The starting design was a nanobody (VHH) set against the strands and loops of a single-stranded DNA-binding protein from an uncultured Actinomyces species. Every binding outcome here was computed from a predicted structure, and neither structures nor outcomes were measured.

Target sequence: MAIEATITGNLGADPEVRWTQGGQQVTELRICATPRRQRRGADGKPSGEWEDAGEPFWVRAALWGERYSWVADTCRKGDGISVAGTLALVAFTGRDGQRREAHEVLNPRLLGTTAARRQYQAQRRQYQAQRRQYQAQRSQAPAPGNVTGQPGGGTSWASQPMPTEPPF

Starting nanobody: EVQLVESGGGVVQPGGSLRLSCAASGSISSLDAMAWYRQAPGKQRELVALITSDGNIKSADSVKGRFTISRVNAKDTVYLQMNSLRPEDTALYYCYMERNGYFDSEKYWGQGTLVTVSS

The predicted pose of the binder on its target:
Amino acid sequence: MAIEATITGNLGADPEVRWTQGGQQVTELRICATPRRQRRGADGKPSGEWEDAGEPFWVRAALWGERYSWVADTCRKGDGISVAGTLALVAFTGRDGQRREAHEVLNPRLLGTTAARRQYQAQRRQYQAQRRQYQAQRSQAPAPGNVTGQPGGGTSWASQPMPTEPPF
Amino acid sequence: EVQLVESGGGVVQPGGSLRLSCAASGSISSLDAMAWYRQAPGKQRELVALITSDGNIKSADSVKGRFTISRVNAKDTVYLQMNSLRPEDTALYYCYMERNGYFDSEKYWGQGTLVTVSS
Repeated sequence: MAIEATITGNLGADPEVRWTQGGQQVTELRICATPRRQRRGADGKPSGEWEDAGEPFWVRAALWGERYSWVADTCRKGDGISVAGTLALVAFTGRDGQRREAHEVLNPRLLGTTAARRQYQAQRRQYQAQRRQYQAQRSQAPAPGNVTGQPGGGTSWASQPMPTEPPF
Repeated sequence: EVQLVESGGGVVQPGGSLRLSCAASGSISSLDAMAWYRQAPGKQRELVALITSDGNIKSADSVKGRFTISRVNAKDTVYLQMNSLRPEDTALYYCYMERNGYFDSEKYWGQGTLVTVSS
């Protein structure tokens, strides 16, 4: 029997990259999720206000492969993150020799991060600025000169190809 | 705790060679991975080459065939042989080593050694 879970929470530490003995890259995540529920109003219906519904829940997830290198590059402690996979309680021996247990999301699938949302929004702003700059350049660009068919002997500018319109 | 000291950096012409050394203050036979990273001005630090305790080797595509990582456990030393150097290889090169546990990953970094490939 397996517990399938989607964990949406915040990073409790900066993601860490390590290397397996087989040379595989692993990105380690420590995620804190606090359950939330809507408060009920006096009529027994949801009020639209949210409250904590339990203790913070700490889990680890290990993202395997170089395709996840961007996570450690862009995510920091406190950033939002969501992963899905098999929830397990893993037992291990600590450095002090004591048996310890930790929750881990096995075979995690990364669903999203707030860092990726920030990067997407920044790219959209850059794209819109480039479109405005391109439109301004088009309104100021001289009409395409007819340089085709000009006999040789012209200046170097006369033999240059016409500027192409930038793509957007 | 393991301390790492790099050496072998310097100024070299394009096409030249350098050998970087990283001496560890403790046994490297107990570590899981050893690597060289580099950081050029204005760029993020990047992996150059890695060797694991099992002897698996990984190199960045940009240095494949030109750089070779190796280690000598008896000397607690990791090397980076850099051949056919190019101006874009100019960077601060860092030695890196790690020992992994379940919840603790001990990571050790050197101070860096500067490699300048000037035309």

Numbering runs sequentially along each chain, without an antibody scheme. The nanobody gathered Tyr37, Leu47, Leu50, Lys58 and Glu98 around target Trp19, while CDR1 and CDR2 held the nearby loop at target Gln21. CDR3 spread further, with Tyr102 and Phe103 near target Arg60, and Asp104 and Glu106 forming salt bridges to target Arg95. Each candidate was made from the incumbent, the best design so far, and compared with it.

## Candidate 1: K58Y

Lys58 in CDR2, which lay against target Trp19 and formed a salt bridge with target Glu66, became tyrosine. The predicted effect was negative. Tyr58 still touched Trp19, but the salt bridge went, as did binder Tyr37's hydrogen bond to Trp19. An aromatic ring apparently could not make up for the charge pair.

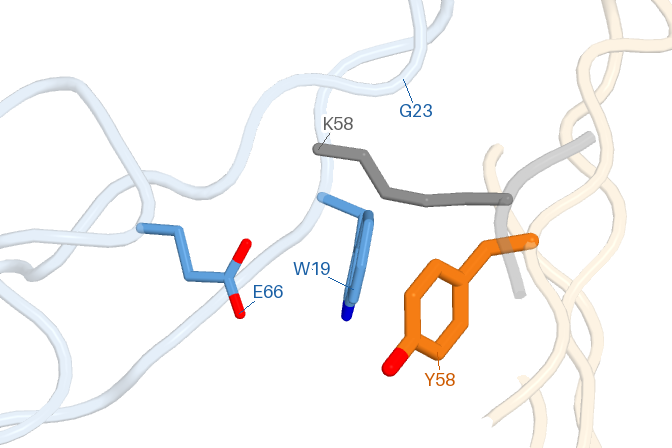
K58Y is shown with the old side chain gray, the new one orange, and target Trp19, Gly23 and Glu66 blue. Each close-up shows one of several predicted models, with close polar atoms joined by dashes; the text follows the consensus of the predictions, so the two can differ.

## Candidate 2: S53N

Asparagine replaced Ser53, a CDR2 residue hydrogen-bonded to target Gln21. Predicted binding was essentially unchanged, and the edit was not kept. Asn53 only grazed Gln21, but the backbone of binder Asp54 picked up a hydrogen bond to it, which may have compensated.

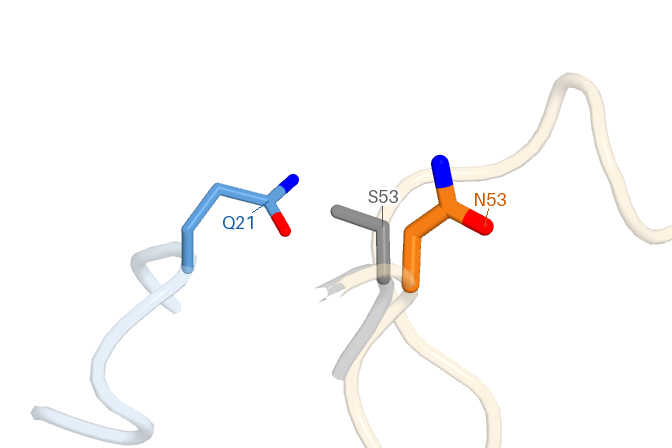
S53N is shown beside target Gln21.

## Candidate 3: S105F

Ser105 in CDR3 made only glancing contact with target Glu16 and Arg18. Changing it to phenylalanine brought a predicted loss. The ring packed against target Arg18 and Glu28, while binder Lys107 lost its packing on Glu16. Covering charged groups with a nonpolar ring may have cost more than the added contact returned.

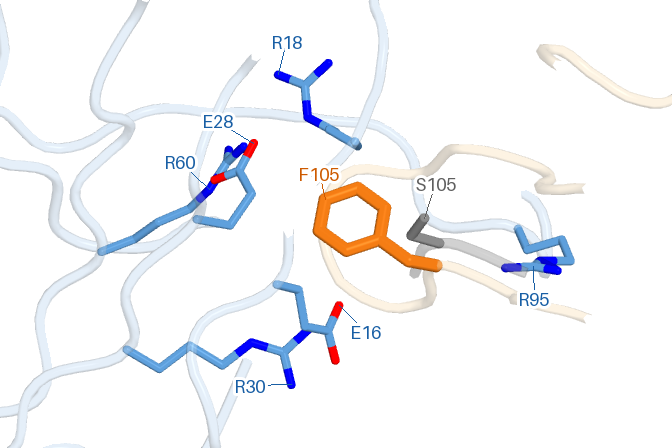
S105F is shown among target Glu16, Arg18, Glu28, Arg30, Arg60 and Arg95.

## Candidate 4: A33N

Ala33 in CDR1, just brushing target Trp19, was changed to asparagine. A large predicted loss followed. The complex could not be modelled reliably, so there were no new contacts to read, but a larger polar group may fit poorly so close to the tryptophan.

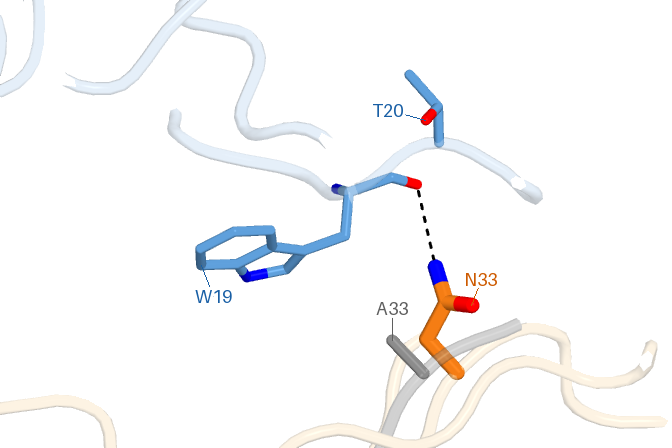
A33N is shown with target Trp19 and Thr20.

## Candidate 5: Y102F

This edit removed the hydroxyl from Tyr102 in CDR3. The tyrosine packed against target Val90 and Phe92, hydrogen-bonded to target Glu104, and bonded through its backbone to target Arg60. The predicted effect was strongly negative. No dependable binding arrangement emerged, although so small a chemical change points to the Glu104 hydrogen bond as an anchor.

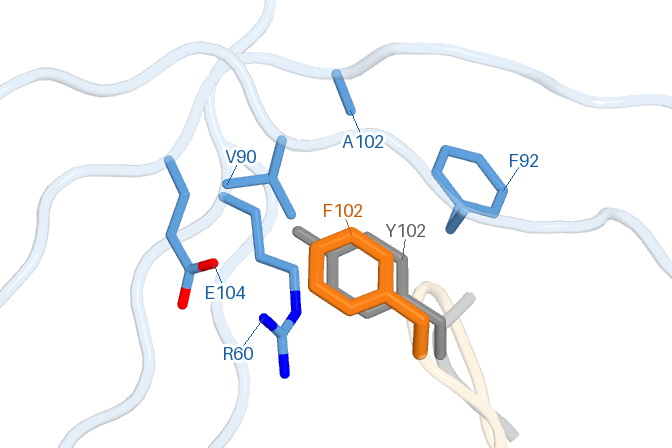
Y102F is shown with target Arg60, Val90, Phe92, Ala102 and Glu104.

## Candidate 6: Y102W

The same Tyr102, with its contacts to target Arg60, Val90, Phe92 and Glu104, next became tryptophan. This gave a predicted loss. Trp102 retained the packing on Val90 and Phe92 but dropped the hydrogen bonds to Arg60 and Glu104. Together with the phenylalanine result, this suggests that an aromatic ring here needs tyrosine's well-placed hydroxyl.

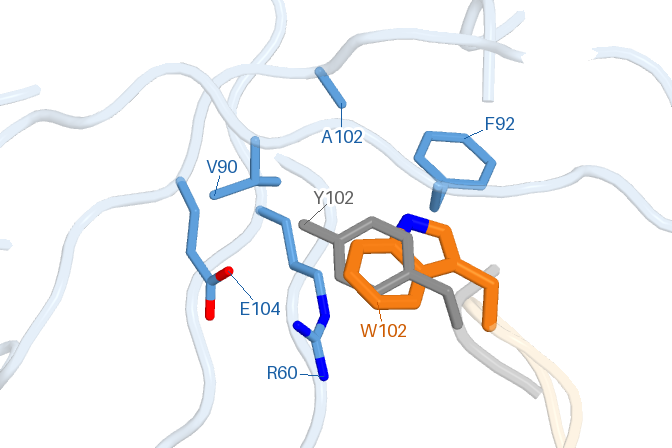
Y102W is shown with target Arg60, Val90, Phe92, Ala102 and Glu104.

## Candidate 7: E98Q

Glu98 in CDR3 rested on target Arg18 and Trp19 and hydrogen-bonded to the Trp19 backbone. With glutamine in its place the predicted effect was positive, and this candidate became the incumbent.

Gln98 kept the same contacts. An amide is cheaper to bury than a carboxylate and can donate as well as accept hydrogen bonds, which may suit a site against the target's backbone. Other contacts shifted too and could have contributed. Binder Asn100 left Arg18 and Trp19 for target Arg95, binder Phe103 exchanged target Phe92 for Glu28, and framework Gln44 bonded to the backbone of target Asp73.

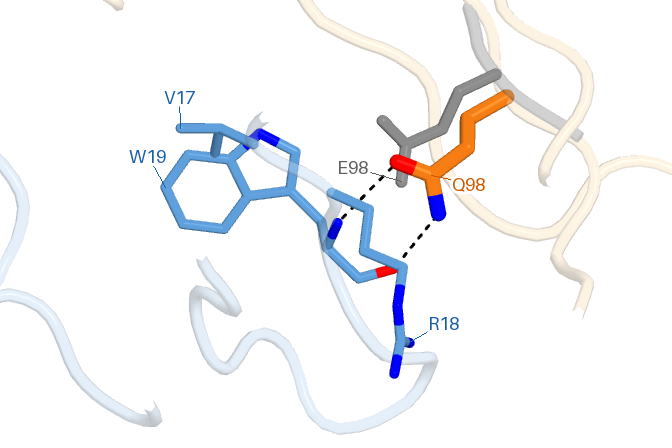
E98Q is shown alongside target Val17, Arg18 and Trp19.

## Candidate 8: D54G

On the E98Q background, glycine replaced Asp54, a CDR2 residue leaning on target Gln21. The predicted effect was neutral, and the incumbent stayed. Gly54 scarcely reached Gln21, and binder Asn100 lost its backbone bond to target Arg95. The aspartate's packing seems to have contributed little.

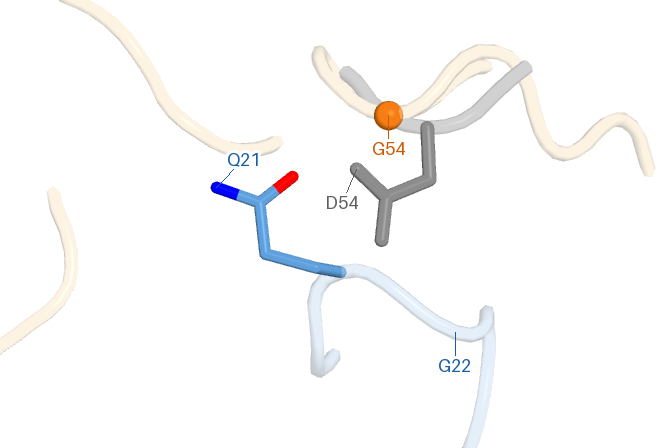
D54G is shown near target Gln21 and Gly22.

## Candidate 9: N56Y

Asn56 in CDR2 hydrogen-bonded to the backbone of target Gln21 and touched target Gly22. Tyrosine there produced no clear predicted gain or loss and was not carried forward. Its ring lay over target Gly22 and Gly23, plausibly trading the hydrogen bond for comparable packing on the backbone that glycines leave exposed.

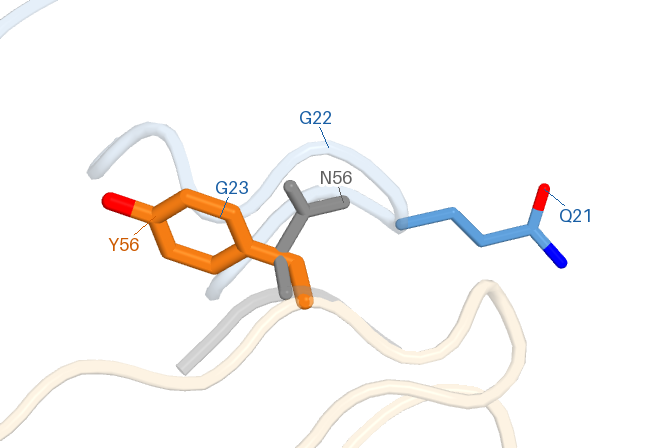
N56Y is shown with target Gln21, Gly22 and Gly23.

## Candidate 10: L50D

Leu50 in CDR2, packed against target Trp19, became aspartate. The predicted loss was large, and the nanobody could not be placed on the target with confidence. The likely trouble was replacing a hydrophobic partner for the indole ring with a charge that prefers water.

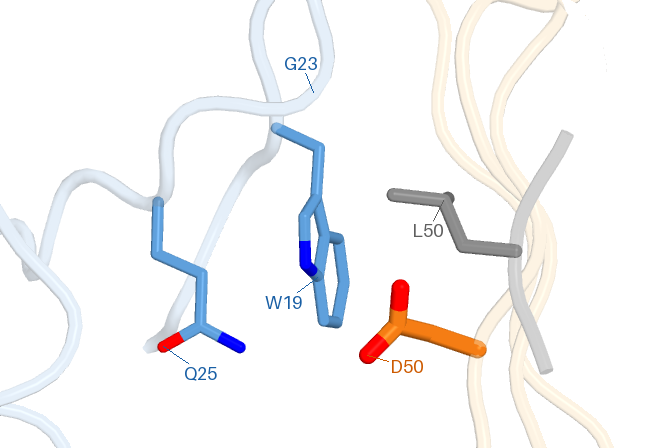
L50D is shown with target Trp19, Gly23 and Gln25.

## Candidate 11: R99G

Arg99 in CDR3, whose backbone hydrogen-bonded to target Arg95, was reduced to glycine. The result was a predicted gain, making E98Q+R99G the incumbent.

Gly99 had no persistent contact with the target, but the backbone of binder Gly101 now bonded to target Arg18, and binder Tyr102 packed against target Ala62. The benefit was probably indirect, since glycine permits backbone angles that could let the loop settle better. Removing a positive charge near the target's arginines may also have helped.

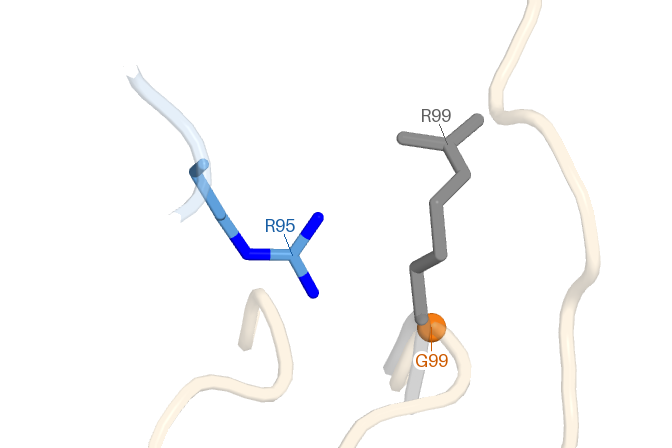
R99G is shown beside target Arg95.

## Candidate 12: T52V

Thr52 in CDR2 packed on target Gln21 and hydrogen-bonded to its backbone. Valine, similar in shape but without the hydroxyl, left predicted binding about level and was not adopted. Val52 touched target Gln21, Gly22 and Gly23. Binder Ser53 lost its bond to Gln21 while binder Asp54 gained a backbone-to-backbone one, suggesting that these loops can meet in several equivalent ways.

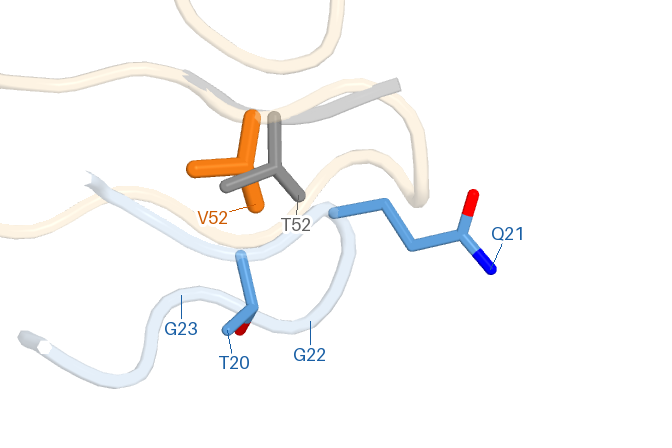
T52V is shown with target Thr20, Gln21, Gly22 and Gly23.

## Candidate 13: A33N

Asparagine was tried at CDR1 position 33 again, now on E98Q+R99G, where Ala33 still only skimmed target Trp19. The predicted effect was sharply negative. Asn33 hydrogen-bonded to the Trp19 backbone, while binder Gln98 lost its own bond to that backbone and binder Asp32 stopped packing on target Gln21. The larger side chain seems to have made its contact at its neighbours' expense.

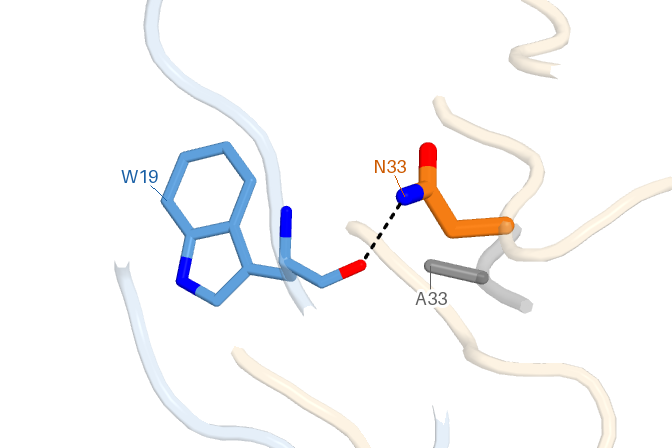
A33N is shown next to target Trp19.

## Candidate 14: S53F

Phenylalanine took the place of CDR2 Ser53, which hydrogen-bonded to target Gln21. The prediction hardly moved, so serine stayed. Phe53 packed on Gln21 and binder Asp54 added contacts with that loop, but binder Leu47 and Gln98 lost their packing on target Trp19. These changes may have roughly cancelled.

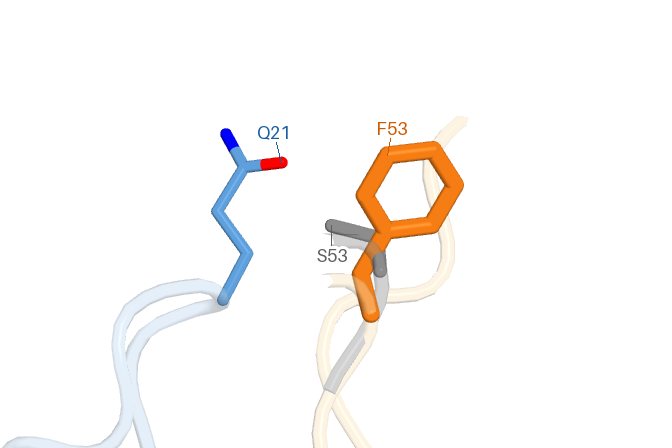
S53F is shown beside target Gln21.

## Candidate 15: A33L

Ala33, at the fringe of target Trp19, was changed to leucine. This caused a large predicted loss. Leu33 did pack on Trp19, but binder Gln98 no longer did, and binder Ser53 lost its bond to target Gln21. With polar and nonpolar replacements both faring badly, size was the likeliest constraint at this CDR1 position.

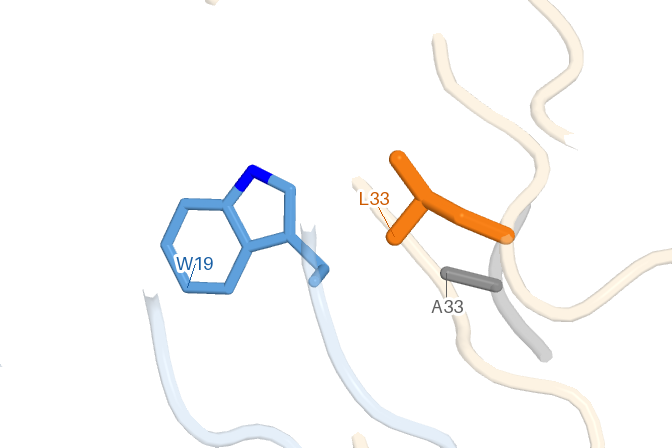
A33L is shown next to target Trp19.

## Candidate 16: G101Y

Gly101 in CDR3, bonded through its backbone to target Arg18, became tyrosine. The predicted effect was heavily negative. Tyr101 lay against target Arg95, the Arg18 bond disappeared, and so did binder Asn100's backbone bond to Arg95. The loop may depend on a turn or close approach that glycine allows and a bulky residue does not.

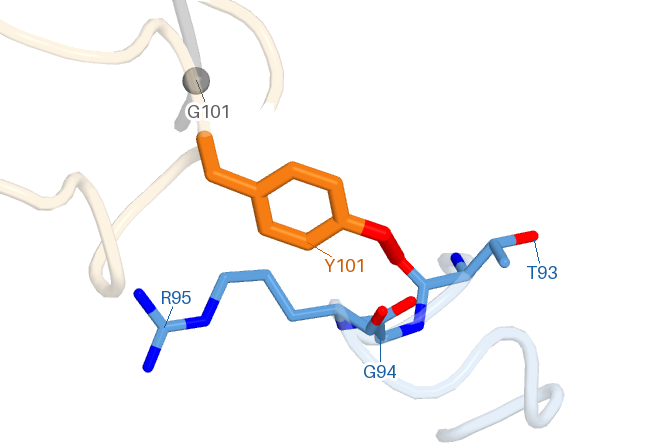
G101Y is shown with target Thr93, Gly94 and Arg95.

## Candidate 17: Q98F

Gln98 in CDR3 packed on target Arg18 and Trp19 and hydrogen-bonded to the Trp19 backbone. Substituting phenylalanine led to a large predicted loss, with no trustworthy model of the complex. Glutamate and glutamine could both make that bond, whereas a phenyl ring cannot and may also have crowded the site.

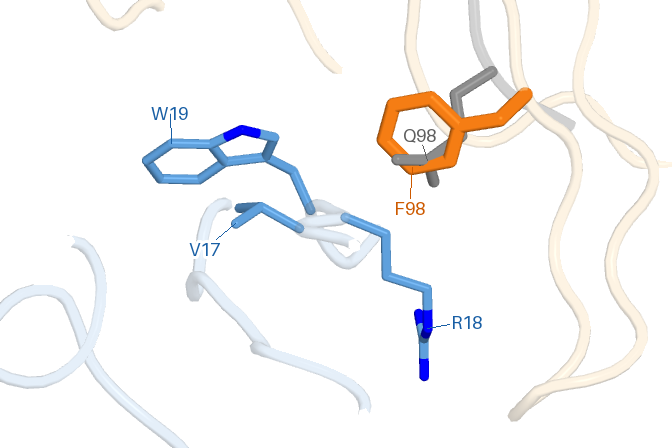
Q98F is shown alongside target Val17, Arg18 and Trp19.

## Candidate 18: L50E

Glutamate replaced Leu50, the CDR2 side chain resting on target Trp19. The outcome was a steep predicted loss, and the binding arrangement was left uncertain. Both the shorter and the longer acid had now fared badly here, which suggests that Trp19 needs a nonpolar neighbour at this position.

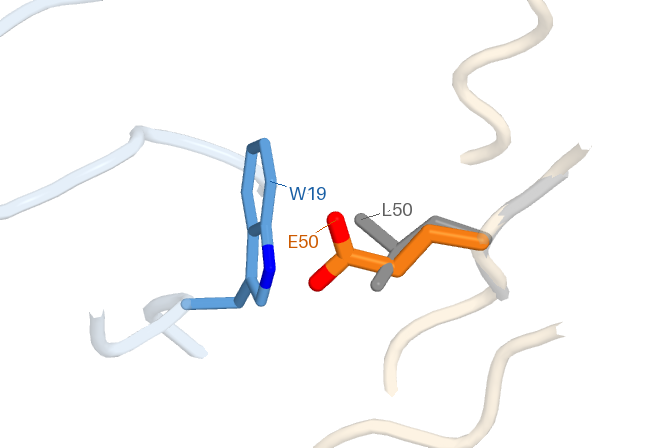
L50E is shown near target Trp19, with the variant laid onto the earlier design's pose.

## The resulting design

The best design overall was E98Q+R99G, a large predicted gain over the start with a confidently modelled interface.

Final nanobody: EVQLVESGGGVVQPGGSLRLSCAASGSISSLDAMAWYRQAPGKQRELVALITSDGNIKSADSVKGRFTISRVNAKDTVYLQMNSLRPEDTALYYCYMQGNGYFDSEKYWGQGTLVTVSS

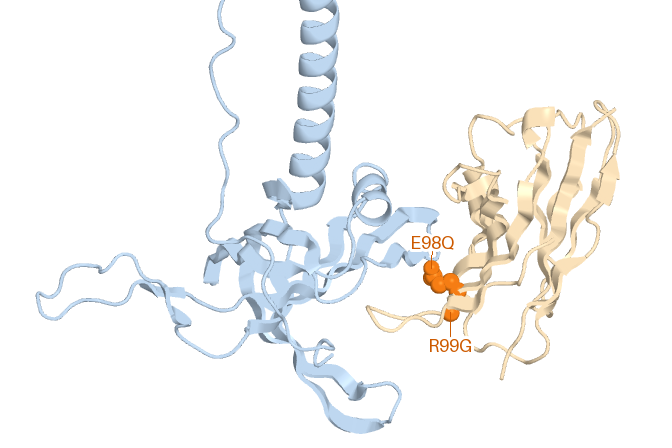
The whole final complex is shown with the target pale blue, the binder pale orange and the E98Q+R99G positions as orange spheres.

## What this target wants from a binder

The predictions favor a snug, largely uncharged seat for target Trp19. Binder Leu47 and Leu50 supplied hydrophobic packing, Tyr37 a hydrogen bond, and Lys58 both packing and a salt bridge to target Glu66. Position 98 did best as a neutral amide bonded to the Trp19 backbone, and position 33 as a small alanine.

In CDR3 they favor glycine at 99 and 101, probably for the loop shape it allows, and tyrosine at 102 to hydrogen-bond with target Glu104. In the final model, binder Phe103 lay across the target strands bearing Arg30 and Arg60, while binder Asp104 and Lys107 paired with target Arg95 and Glu16 respectively, though none of these positions was varied. Binder positions 52, 53, 54 and 56, facing the target's Gln21 loop, tolerated the edits tried without benefiting.

The predictions argue against acids at binder position 50, larger side chains at 33, losing the hydroxyl at 102, and aromatic replacements at 58, 98, 101 or 105. Several of those edits made a new contact and still gave a predicted loss, so any added contact should be weighed against what it displaces.